Nanobody variants against a DUF6968 domain-containing protein from Rhodococcus

The target is a DUF6968 domain-containing protein from Rhodococcus, and the sequence shown may be one domain of it: MDELPTFIADDIVMARTFDSPNGQVVLEVNTPRPFDAAAPEGDYCCTFRISGNMDAPYDGFGGGVDAVQALLLALAMAHEELRQTSPELTFLGETNLGLPVLNIKPDNAIEAVVSFPAP
The binder is a nanobody, a single antibody domain of 126 residues, and its starting sequence was: DVQLVESGGGLVQAGGSLRLSCAASGFTGFVLIEYWGRQAPGKGREWVSGIFLIVGRIAYASSVKGRFTISRDNAKNTLYLQMNNLKPEDTALYYCVKFEVPITDDDEPGGSIIYWGQGTQVTVSS

Predicted complex (target, then binder):
Amino acid sequence: MDELPTFIADDIVMARTFDSPNGQVVLEVNTPRPFDAAAPEGDYCCTFRISGNMDAPYDGFGGGVDAVQALLLALAMAHEELRQTSPELTFLGETNLGLPVLNIKPDNAIEAVVSFPAP
Amino acid sequence: DVQLVESGGGLVQAGGSLRLSCAASGFTGFVLIEYWGRQAPGKGREWVSGIFLIVGRIAYASSVKGRFTISRDNAKNTLYLQMNNLKPEDTALYYCVKFEVPITDDDEPGGSIIYWGQGTQVTVSS
Repeated sequence: MDELPTFIADDIVMARTFDSPNGQVVLEVNTPRPFDAAAPEGDYCCTFRISGNMDAPYDGFGGGVDAVQALLLALAMAHEELRQTSPELTFLGETNLGLPVLNIKPDNAIEAVVSFPAP
Repeated sequence: DVQLVESGGGLVQAGGSLRLSCAASGFTGFVLIEYWGRQAPGKGREWVSGIFLIVGRIAYASSVKGRFTISRDNAKNTLYLQMNNLKPEDTALYYCVKFEVPITDDDEPGGSIIYWGQGTQVTVSS
């Protein structure tokens, strides 16, 4: 499949709202799905949209060998887009947006790290 | 210390061709995704074409498929976009983007980051 996946407005499987001094920003995520619908056993993509208090919506996606990996990469990309274009954003009053970041460990494993405030 | 520098933009008549380059330096981790995006005046940023290294795929927006070709030269650490049969609707600021995942030997915070360049302007006259 040679075509970039596109965001599907009526397939929002999850969302998160962030606050800024000038209004809210929303991350919306589509259901992870095969890159090629005719090859459902192949690689997956996960599209997302960032919109709200910004000049124009941003659409992106992650890709992976399955739905889980595609979702994790999509969320990591969304985290970076939010941090770099809207650094003032907060989630529940915290600058920690609760989205994953990725690292590569010495054994070449990719690690996804998410933190949440402890009760 | 990370730099992405685009070049190759300019003014061209409809039907013409341009080749964009994105020279990269300073990366110390793995780049998992690299792509060309564009932004026309008054519009949002959109993906044009990308290389998705974790799954070994190259993909194109439907509006450019068959006209544009993404490629890279690993020896020069340079990403290219060959644009043929250009149309006025291709007019935009074109920029390259790389999603890097750093290599860490301990549990330090940090992690994946997106870099993008300043962009190179492409203007297609009718």

Residues are numbered sequentially along each chain, not by an antibody scheme. The target site combined three surfaces. One was a helical face with greasy residues (Leu73, Ala76, Met77) beside acidic ones (Glu80, Glu81). The second was a pair of strand segments, Tyr58 to Gly64 and Val101 to Ile110. The third was a set of loops that included the N-terminus, Phe35 and Asp43. In the starting model, the nanobody's CDR3 lay along target residues Leu102 to Ile104 and reached the helix, CDR2 covered Leu4, Phe61, Leu73 and Asp43, and CDR1 met Tyr58, Met77 and Ile104. Framework residues added contacts, notably Arg45 to Glu81 and Trp47 to Tyr58. All structures and binding effects described here were computed; none was measured.

The first variant carried p.Tyr35Asn, in CDR1, and was predicted to bind worse than the parent sequence. Tyr35 had hydrogen-bonded to target Tyr58, whereas Asn35 held no steady contact. Nearby, the binder's Trp47 lost its packing on target Leu4 and Met77. The shorter, non-aromatic side chain probably could not replace what the tyrosine supplied. The parent sequence stayed as it was.

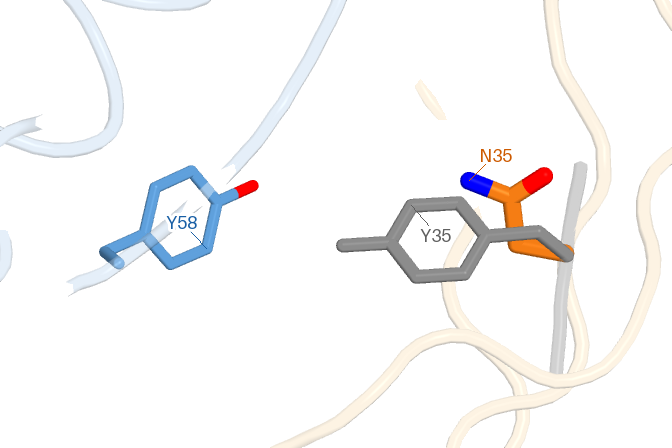
Close-up of p.Tyr35Asn beside target Tyr58, with the old side chain in gray, the new one in orange and the target in blue. Here and below, any dashes link polar atoms that lie close in one sampled model; the discussion ignores those that don't recur across predictions.

Next came p.Phe52Trp, in CDR2, which left the predicted binding essentially unchanged. Phe52 had packed on target Leu4 and Phe61; Trp52 kept Phe61 but lost Leu4. Elsewhere, binder Lys65 now packed on target Glu3, and the backbone of Gly111 hydrogen-bonded to Asn103. One large aromatic seems to have stood in for another at little net cost or benefit. The mutation was not carried forward.

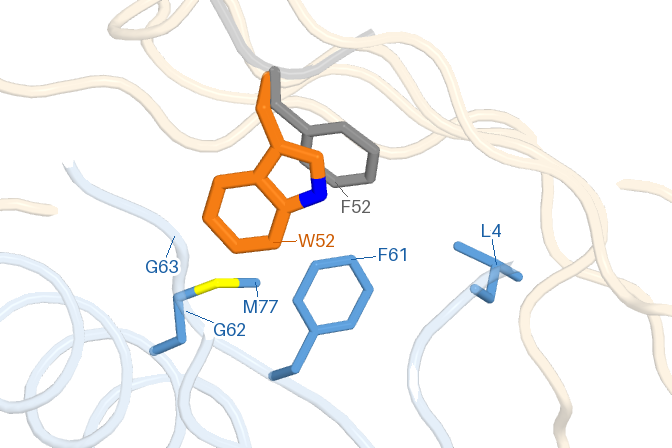
Close-up of p.Phe52Trp with target residues Leu4, Phe61, Gly62, Gly63 and Met77.

In CDR3, p.Val101Trp came out far behind in the prediction. Val101 of the binder had packed on target Leu102, Asn103 and Ile104, in the middle of the strand contact. With tryptophan there, the model could no longer place the residue reliably against the target. The likeliest reason is size: a much bulkier side chain where a small one had fitted. The parent sequence was kept.

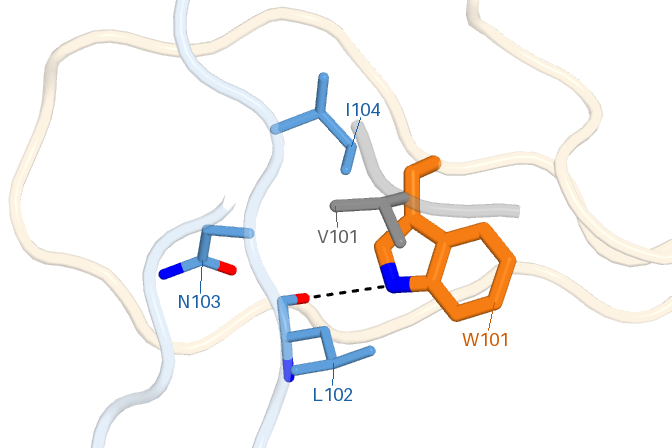
Close-up of p.Val101Trp with target residues Leu102, Asn103 and Ile104.

The variant p.Val101Thr + p.Ser112Phe changed two CDR3 residues that both met the target strand, and it too suffered a large predicted loss. Val101 had packed on Leu102, Asn103 and Ile104. Ser112 had packed on target Leu102, paired with it backbone to backbone, and hydrogen-bonded to its backbone through the side chain. Neither new residue was placed with confidence. Because the mutations came together, the loss cannot be assigned to either one, and neither was retained.

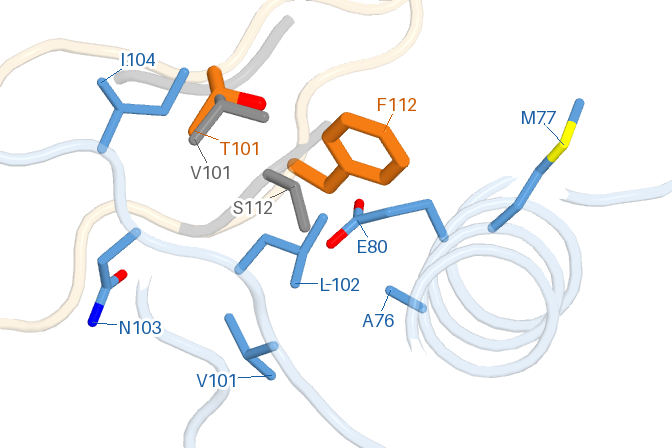
Close-up of p.Val101Thr + p.Ser112Phe with target residues Ala76, Met77, Glu80, Val101, Leu102, Asn103 and Ile104.

With p.Phe99Lys, also in CDR3, the modelled interaction became far weaker. Phe99 had packed on target Ala76, Met77, Glu80 and Leu102, bridging helix and strand. Lys99 had no dependable position in the model, even with acidic Glu80 close by. A charged side chain was probably a poor substitute for an aromatic one in so greasy a pocket. The parent sequence remained unchanged.

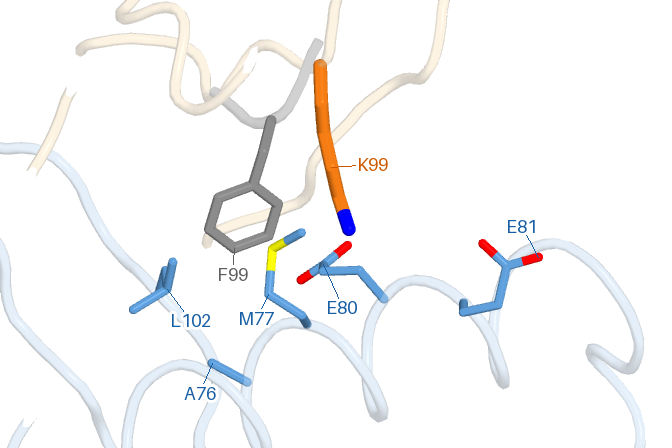
Close-up of p.Phe99Lys with target residues Ala76, Met77, Glu80, Glu81 and Leu102.

The paired variant p.Val55Ile + p.Ser112Leu joined a CDR2 mutation to a CDR3 one, and was predicted to bind far worse. Val55 had packed on target Asp43, Gly64 and Val65, while Ser112 had made its packing and hydrogen bonds at Leu102. Both replacements lost a confident placement. The contacts do not show which mutation was responsible, so isoleucine at 55 could not be judged from this result. Both were dropped.

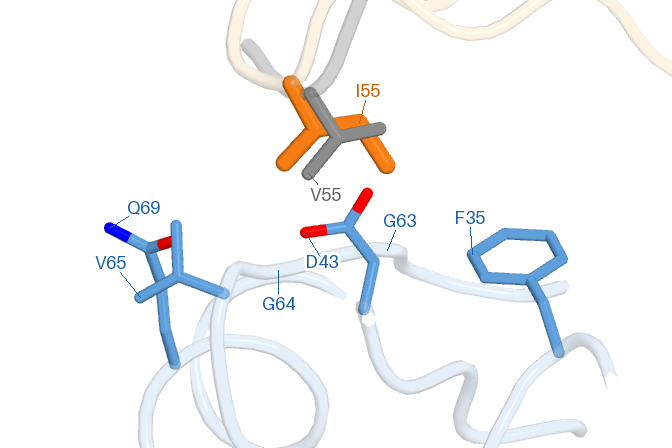
Close-up of p.Val55Ile, from the paired variant, with target residues Phe35, Asp43, Gly63, Gly64, Val65 and Gln69.

At the same CDR2 position, p.Val55Asn alone brought no real change in predicted binding. Asn55 gave up the valine's packing on Asp43, Gly64 and Val65 for a hydrogen bond to Asp43. Binder Asp106 gained a salt bridge with target Lys105, but Phe52 lost Leu4 and Ile54 lost Leu73. Polar gains and greasy losses may roughly have cancelled. Valine stayed in the parent sequence.

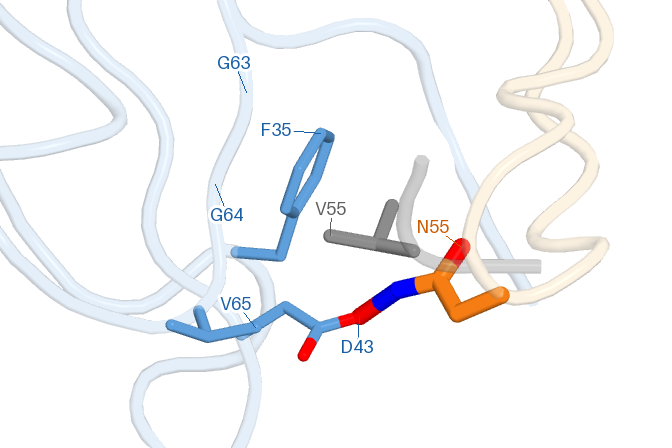
Close-up of p.Val55Asn with target residues Phe35, Asp43, Gly63, Gly64 and Val65.

The CDR3 mutation p.Ser112Asp was predicted to weaken binding. Asp112 kept the backbone pairing with target Leu102 and packed on it, but lost the serine side chain's hydrogen bond to the Leu102 backbone. It also sat close to Glu80, and like charges repel, which probably outweighed a new salt bridge between binder Asp106 and target Lys105. The backbone hydrogen bond from Ile114 to Glu80 was lost as well. Serine was retained.

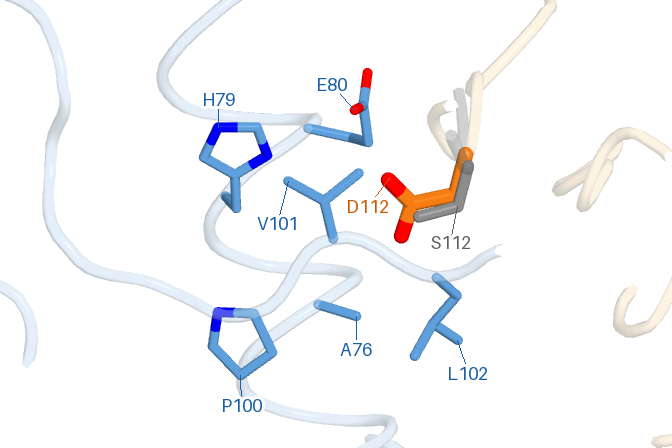
Close-up of p.Ser112Asp with target residues Ala76, His79, Glu80, Pro100, Val101 and Leu102.

For p.Gly110Ile, in CDR3, the prediction was level with the parent sequence. Gly110 had made only slight contact with target Val101 and Asn103. Ile110 formed a backbone hydrogen bond to Asn103, and so did neighboring Gly111. The isoleucine side chain itself showed no firm packing, which may be why its added bulk brought no benefit. The mutation was left out.

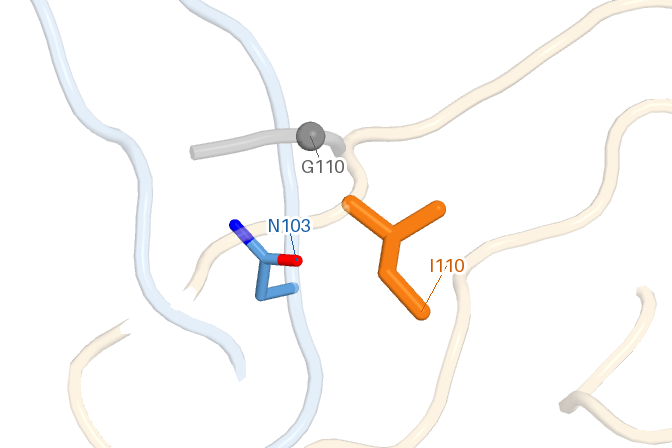
Close-up of p.Gly110Ile with target residue Asn103.

Near the end of CDR3, p.Ile114Arg came out behind in the prediction. Ile114 had packed on target Glu80 and hydrogen-bonded through its backbone to Glu80 and Gln84. Arg114 kept all of that and added packing and a salt bridge with Glu81, plus a side-chain hydrogen bond to Gln84. On paper this is a richer set of contacts, so the contacts do not explain the loss. The parent sequence kept isoleucine.

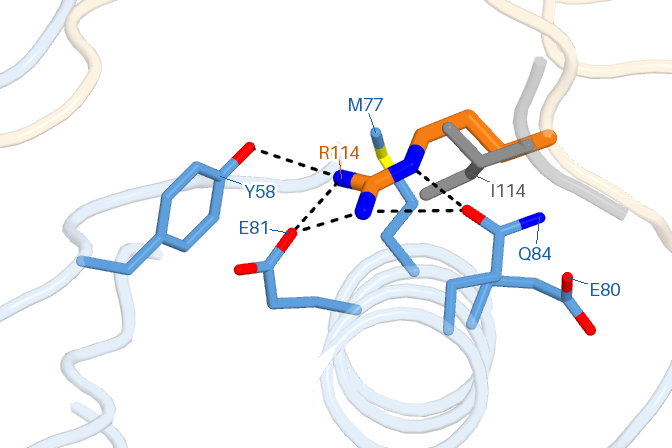
Close-up of p.Ile114Arg with target residues Tyr58, Met77, Glu80, Glu81 and Gln84.

At the same place, p.Ile114Leu gave a predicted gain. Leu114 preserved the packing on Glu80 and the backbone hydrogen bonds to Glu80 and Gln84. Elsewhere, binder Ile54 now packed on target Gln69, and Gly111 made a backbone hydrogen bond to Asn103. Leucine and isoleucine are equally greasy and differ only in branching, so shape may matter here, though the contacts hardly separate the two. Leu114 joined the parent sequence.

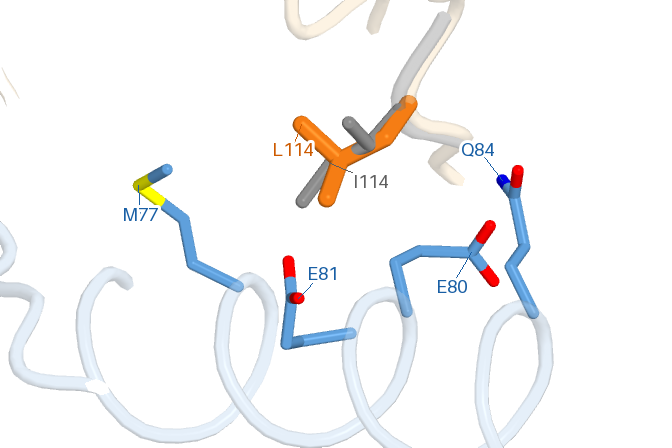
Close-up of p.Ile114Leu with target residues Met77, Glu80, Glu81 and Gln84.

Built on that new parent, p.Phe30Tyr in CDR1 made no appreciable difference to the predicted binding. Tyr30 kept the phenylalanine's packing on target Ile104 and added a hydrogen bond to Asn108; binder Lys65 also packed on Glu3. The cost of stripping water from the new hydroxyl may have offset the bond it gained. Phenylalanine stayed.

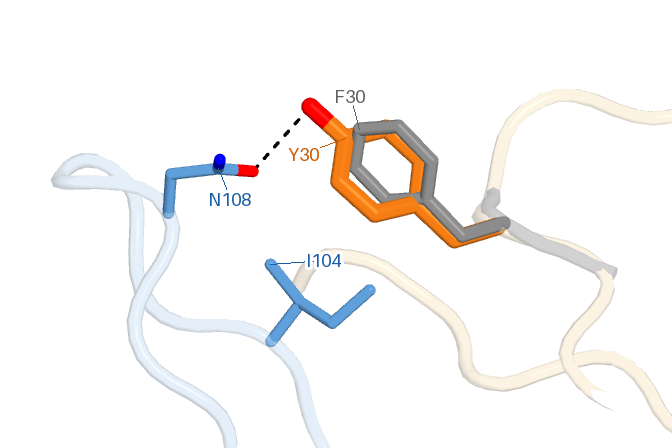
Close-up of p.Phe30Tyr with target residues Ile104 and Asn108.

With p.Phe99Val, the modelled interaction was again much weaker. In the current parent sequence Phe99 packed on target Ala76, Met77 and Leu102, but Val99 could not be placed there with confidence. Valine is greasy, as phenylalanine is, but smaller and not aromatic, so it probably filled too little of the space. Phe99 was kept.

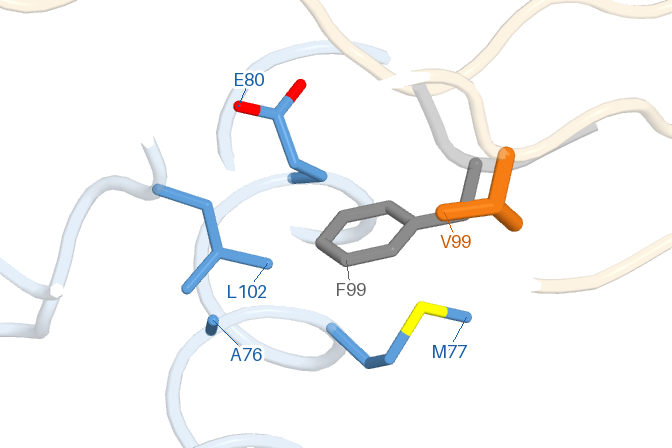
Close-up of p.Phe99Val with target residues Ala76, Met77, Glu80 and Leu102.

The pair p.Val55Ile + p.Ile113Thr, spanning CDR2 and CDR3, was predicted to strengthen binding. Ile55 held the valine's contacts with Asp43, Gly64 and Val65 and extended them to Phe35 and Gly63, as a slightly larger greasy side chain might. Thr113 made only light contact with Glu80 and Gln84, where Ile113 had packed on Glu80. Some contacts were lost, including the Leu114 backbone hydrogen bond to Glu80. The gain belongs to the pair, since neither mutation was isolated. Both entered the parent sequence.

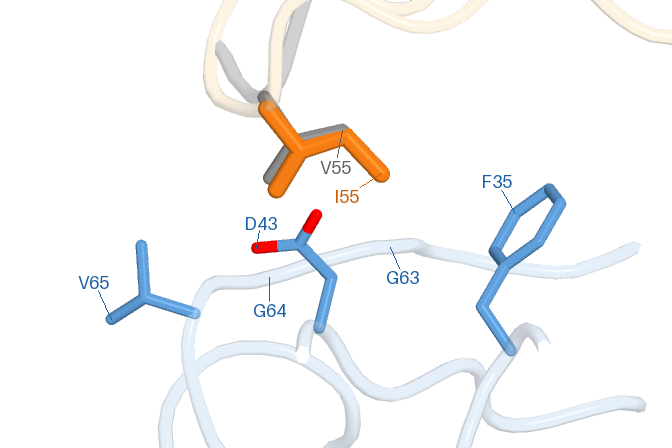
Close-up of p.Val55Ile, from the pair with p.Ile113Thr, with target residues Phe35, Asp43, Gly63, Gly64 and Val65.

In CDR2, p.Ile54Asn also came out ahead in the prediction. Ile54 had packed on target Leu73; the Asn54 side chain instead hydrogen-bonded to Gln69 and to the backbone of Gly63. Neighboring Phe52 gained packing on Phe35, Gly62 and Gly63. A polar side chain probably suited the polar groups within reach better than a greasy one did. Asn54 was carried forward.

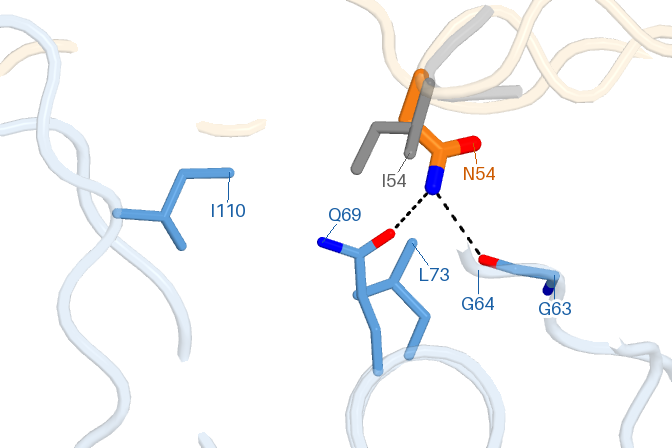
Close-up of p.Ile54Asn with target residues Gly63, Gly64, Gln69, Leu73 and Ile110.

Next door, p.Ile55Lys was predicted to bind worse. Ile55 had packed on Phe35, Asp43, Gly63, Gly64 and Val65, but Lys55 kept no steady contact, not even with acidic Asp43. Phe52 also lost the packing it had just gained, though Leu53 picked up Gly63. The loss of greasy packing was probably not repaid by the added charge. Ile55 stayed.

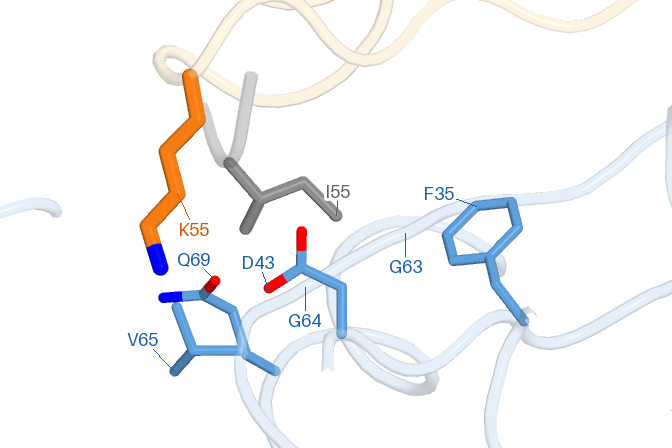
Close-up of p.Ile55Lys with target residues Phe35, Asp43, Gly63, Gly64, Val65 and Gln69.

In CDR1, p.Leu32Glu left the prediction about where it was. Leu32 had only grazed target Leu73 and Ile110, and Glu32 grazed Leu73 alone. Asn54 lost its hydrogen bond to Gln69, and two packing contacts elsewhere disappeared. A residue with so little contact probably carries little weight, although the other losses might have been expected to show. The mutation was not adopted.

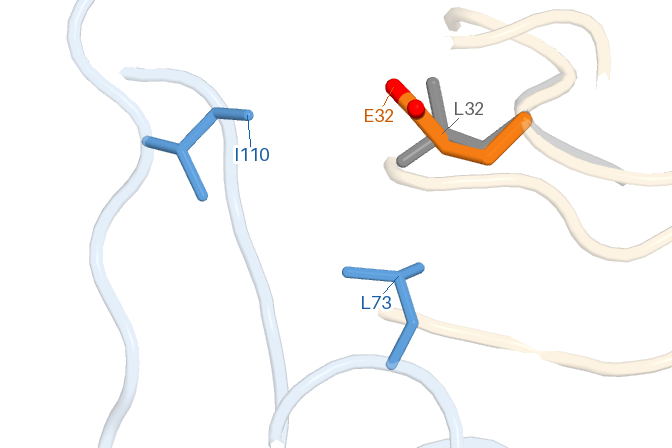
Close-up of p.Leu32Glu with target residues Leu73 and Ile110.

The best design overall therefore carried p.Ile54Asn + p.Val55Ile + p.Ile113Thr + p.Ile114Leu, and was predicted to bind far better than the starting sequence: DVQLVESGGGLVQAGGSLRLSCAASGFTGFVLIEYWGRQAPGKGREWVSGIFLNIGRIAYASSVKGRFTISRDNAKNTLYLQMNNLKPEDTALYYCVKFEVPITDDDEPGGSTLYWGQGTQVTVSS

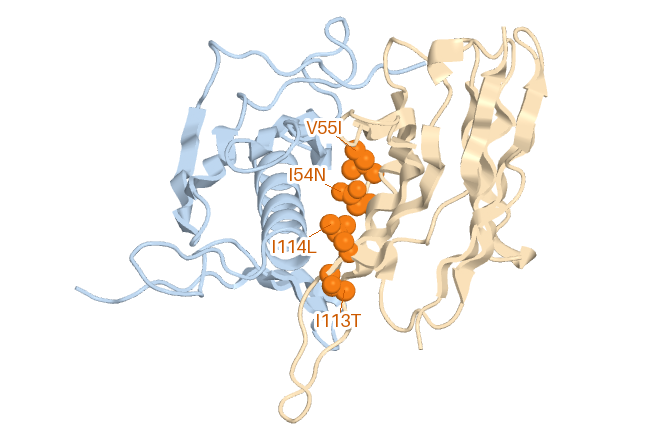
The whole final complex, with the target in pale blue, the nanobody in pale orange and the side chains that differ from the start as orange spheres.

Taken together, the predictions favored a binder that kept a large aromatic at 99 against target Ala76, Met77 and Leu102; both lysine and valine there were very costly. They favored Tyr35 for its hydrogen bond to Tyr58, and tolerated either phenylalanine or tryptophan at 52. At 101, valine suited the strand and tryptophan did not; threonine was seen only alongside another mutation. At 112, small, uncharged serine was favored beside Leu102, and aspartate near Glu80 was best avoided. Phenylalanine and leucine there appeared only in failing pairs, so they remain doubtful.

In CDR2, the predictions favored asparagine at 54, near Gln69 and Gly63, and a greasy residue at 55 rather than lysine. Isoleucine's advantage over valine at 55 is unproven, because it arrived with Thr113. At 114, leucine was preferred to isoleucine, and arginine was disfavored despite its salt bridge: an extra charged contact was no guarantee of a better prediction. Positions 30, 32 and 110 tolerated the single changes tried. Arg45 with Glu81, Arg57 with Asp43 and Trp47 with Tyr58 were never varied, but the final model still relied on those contacts, so keeping them is the cautious choice.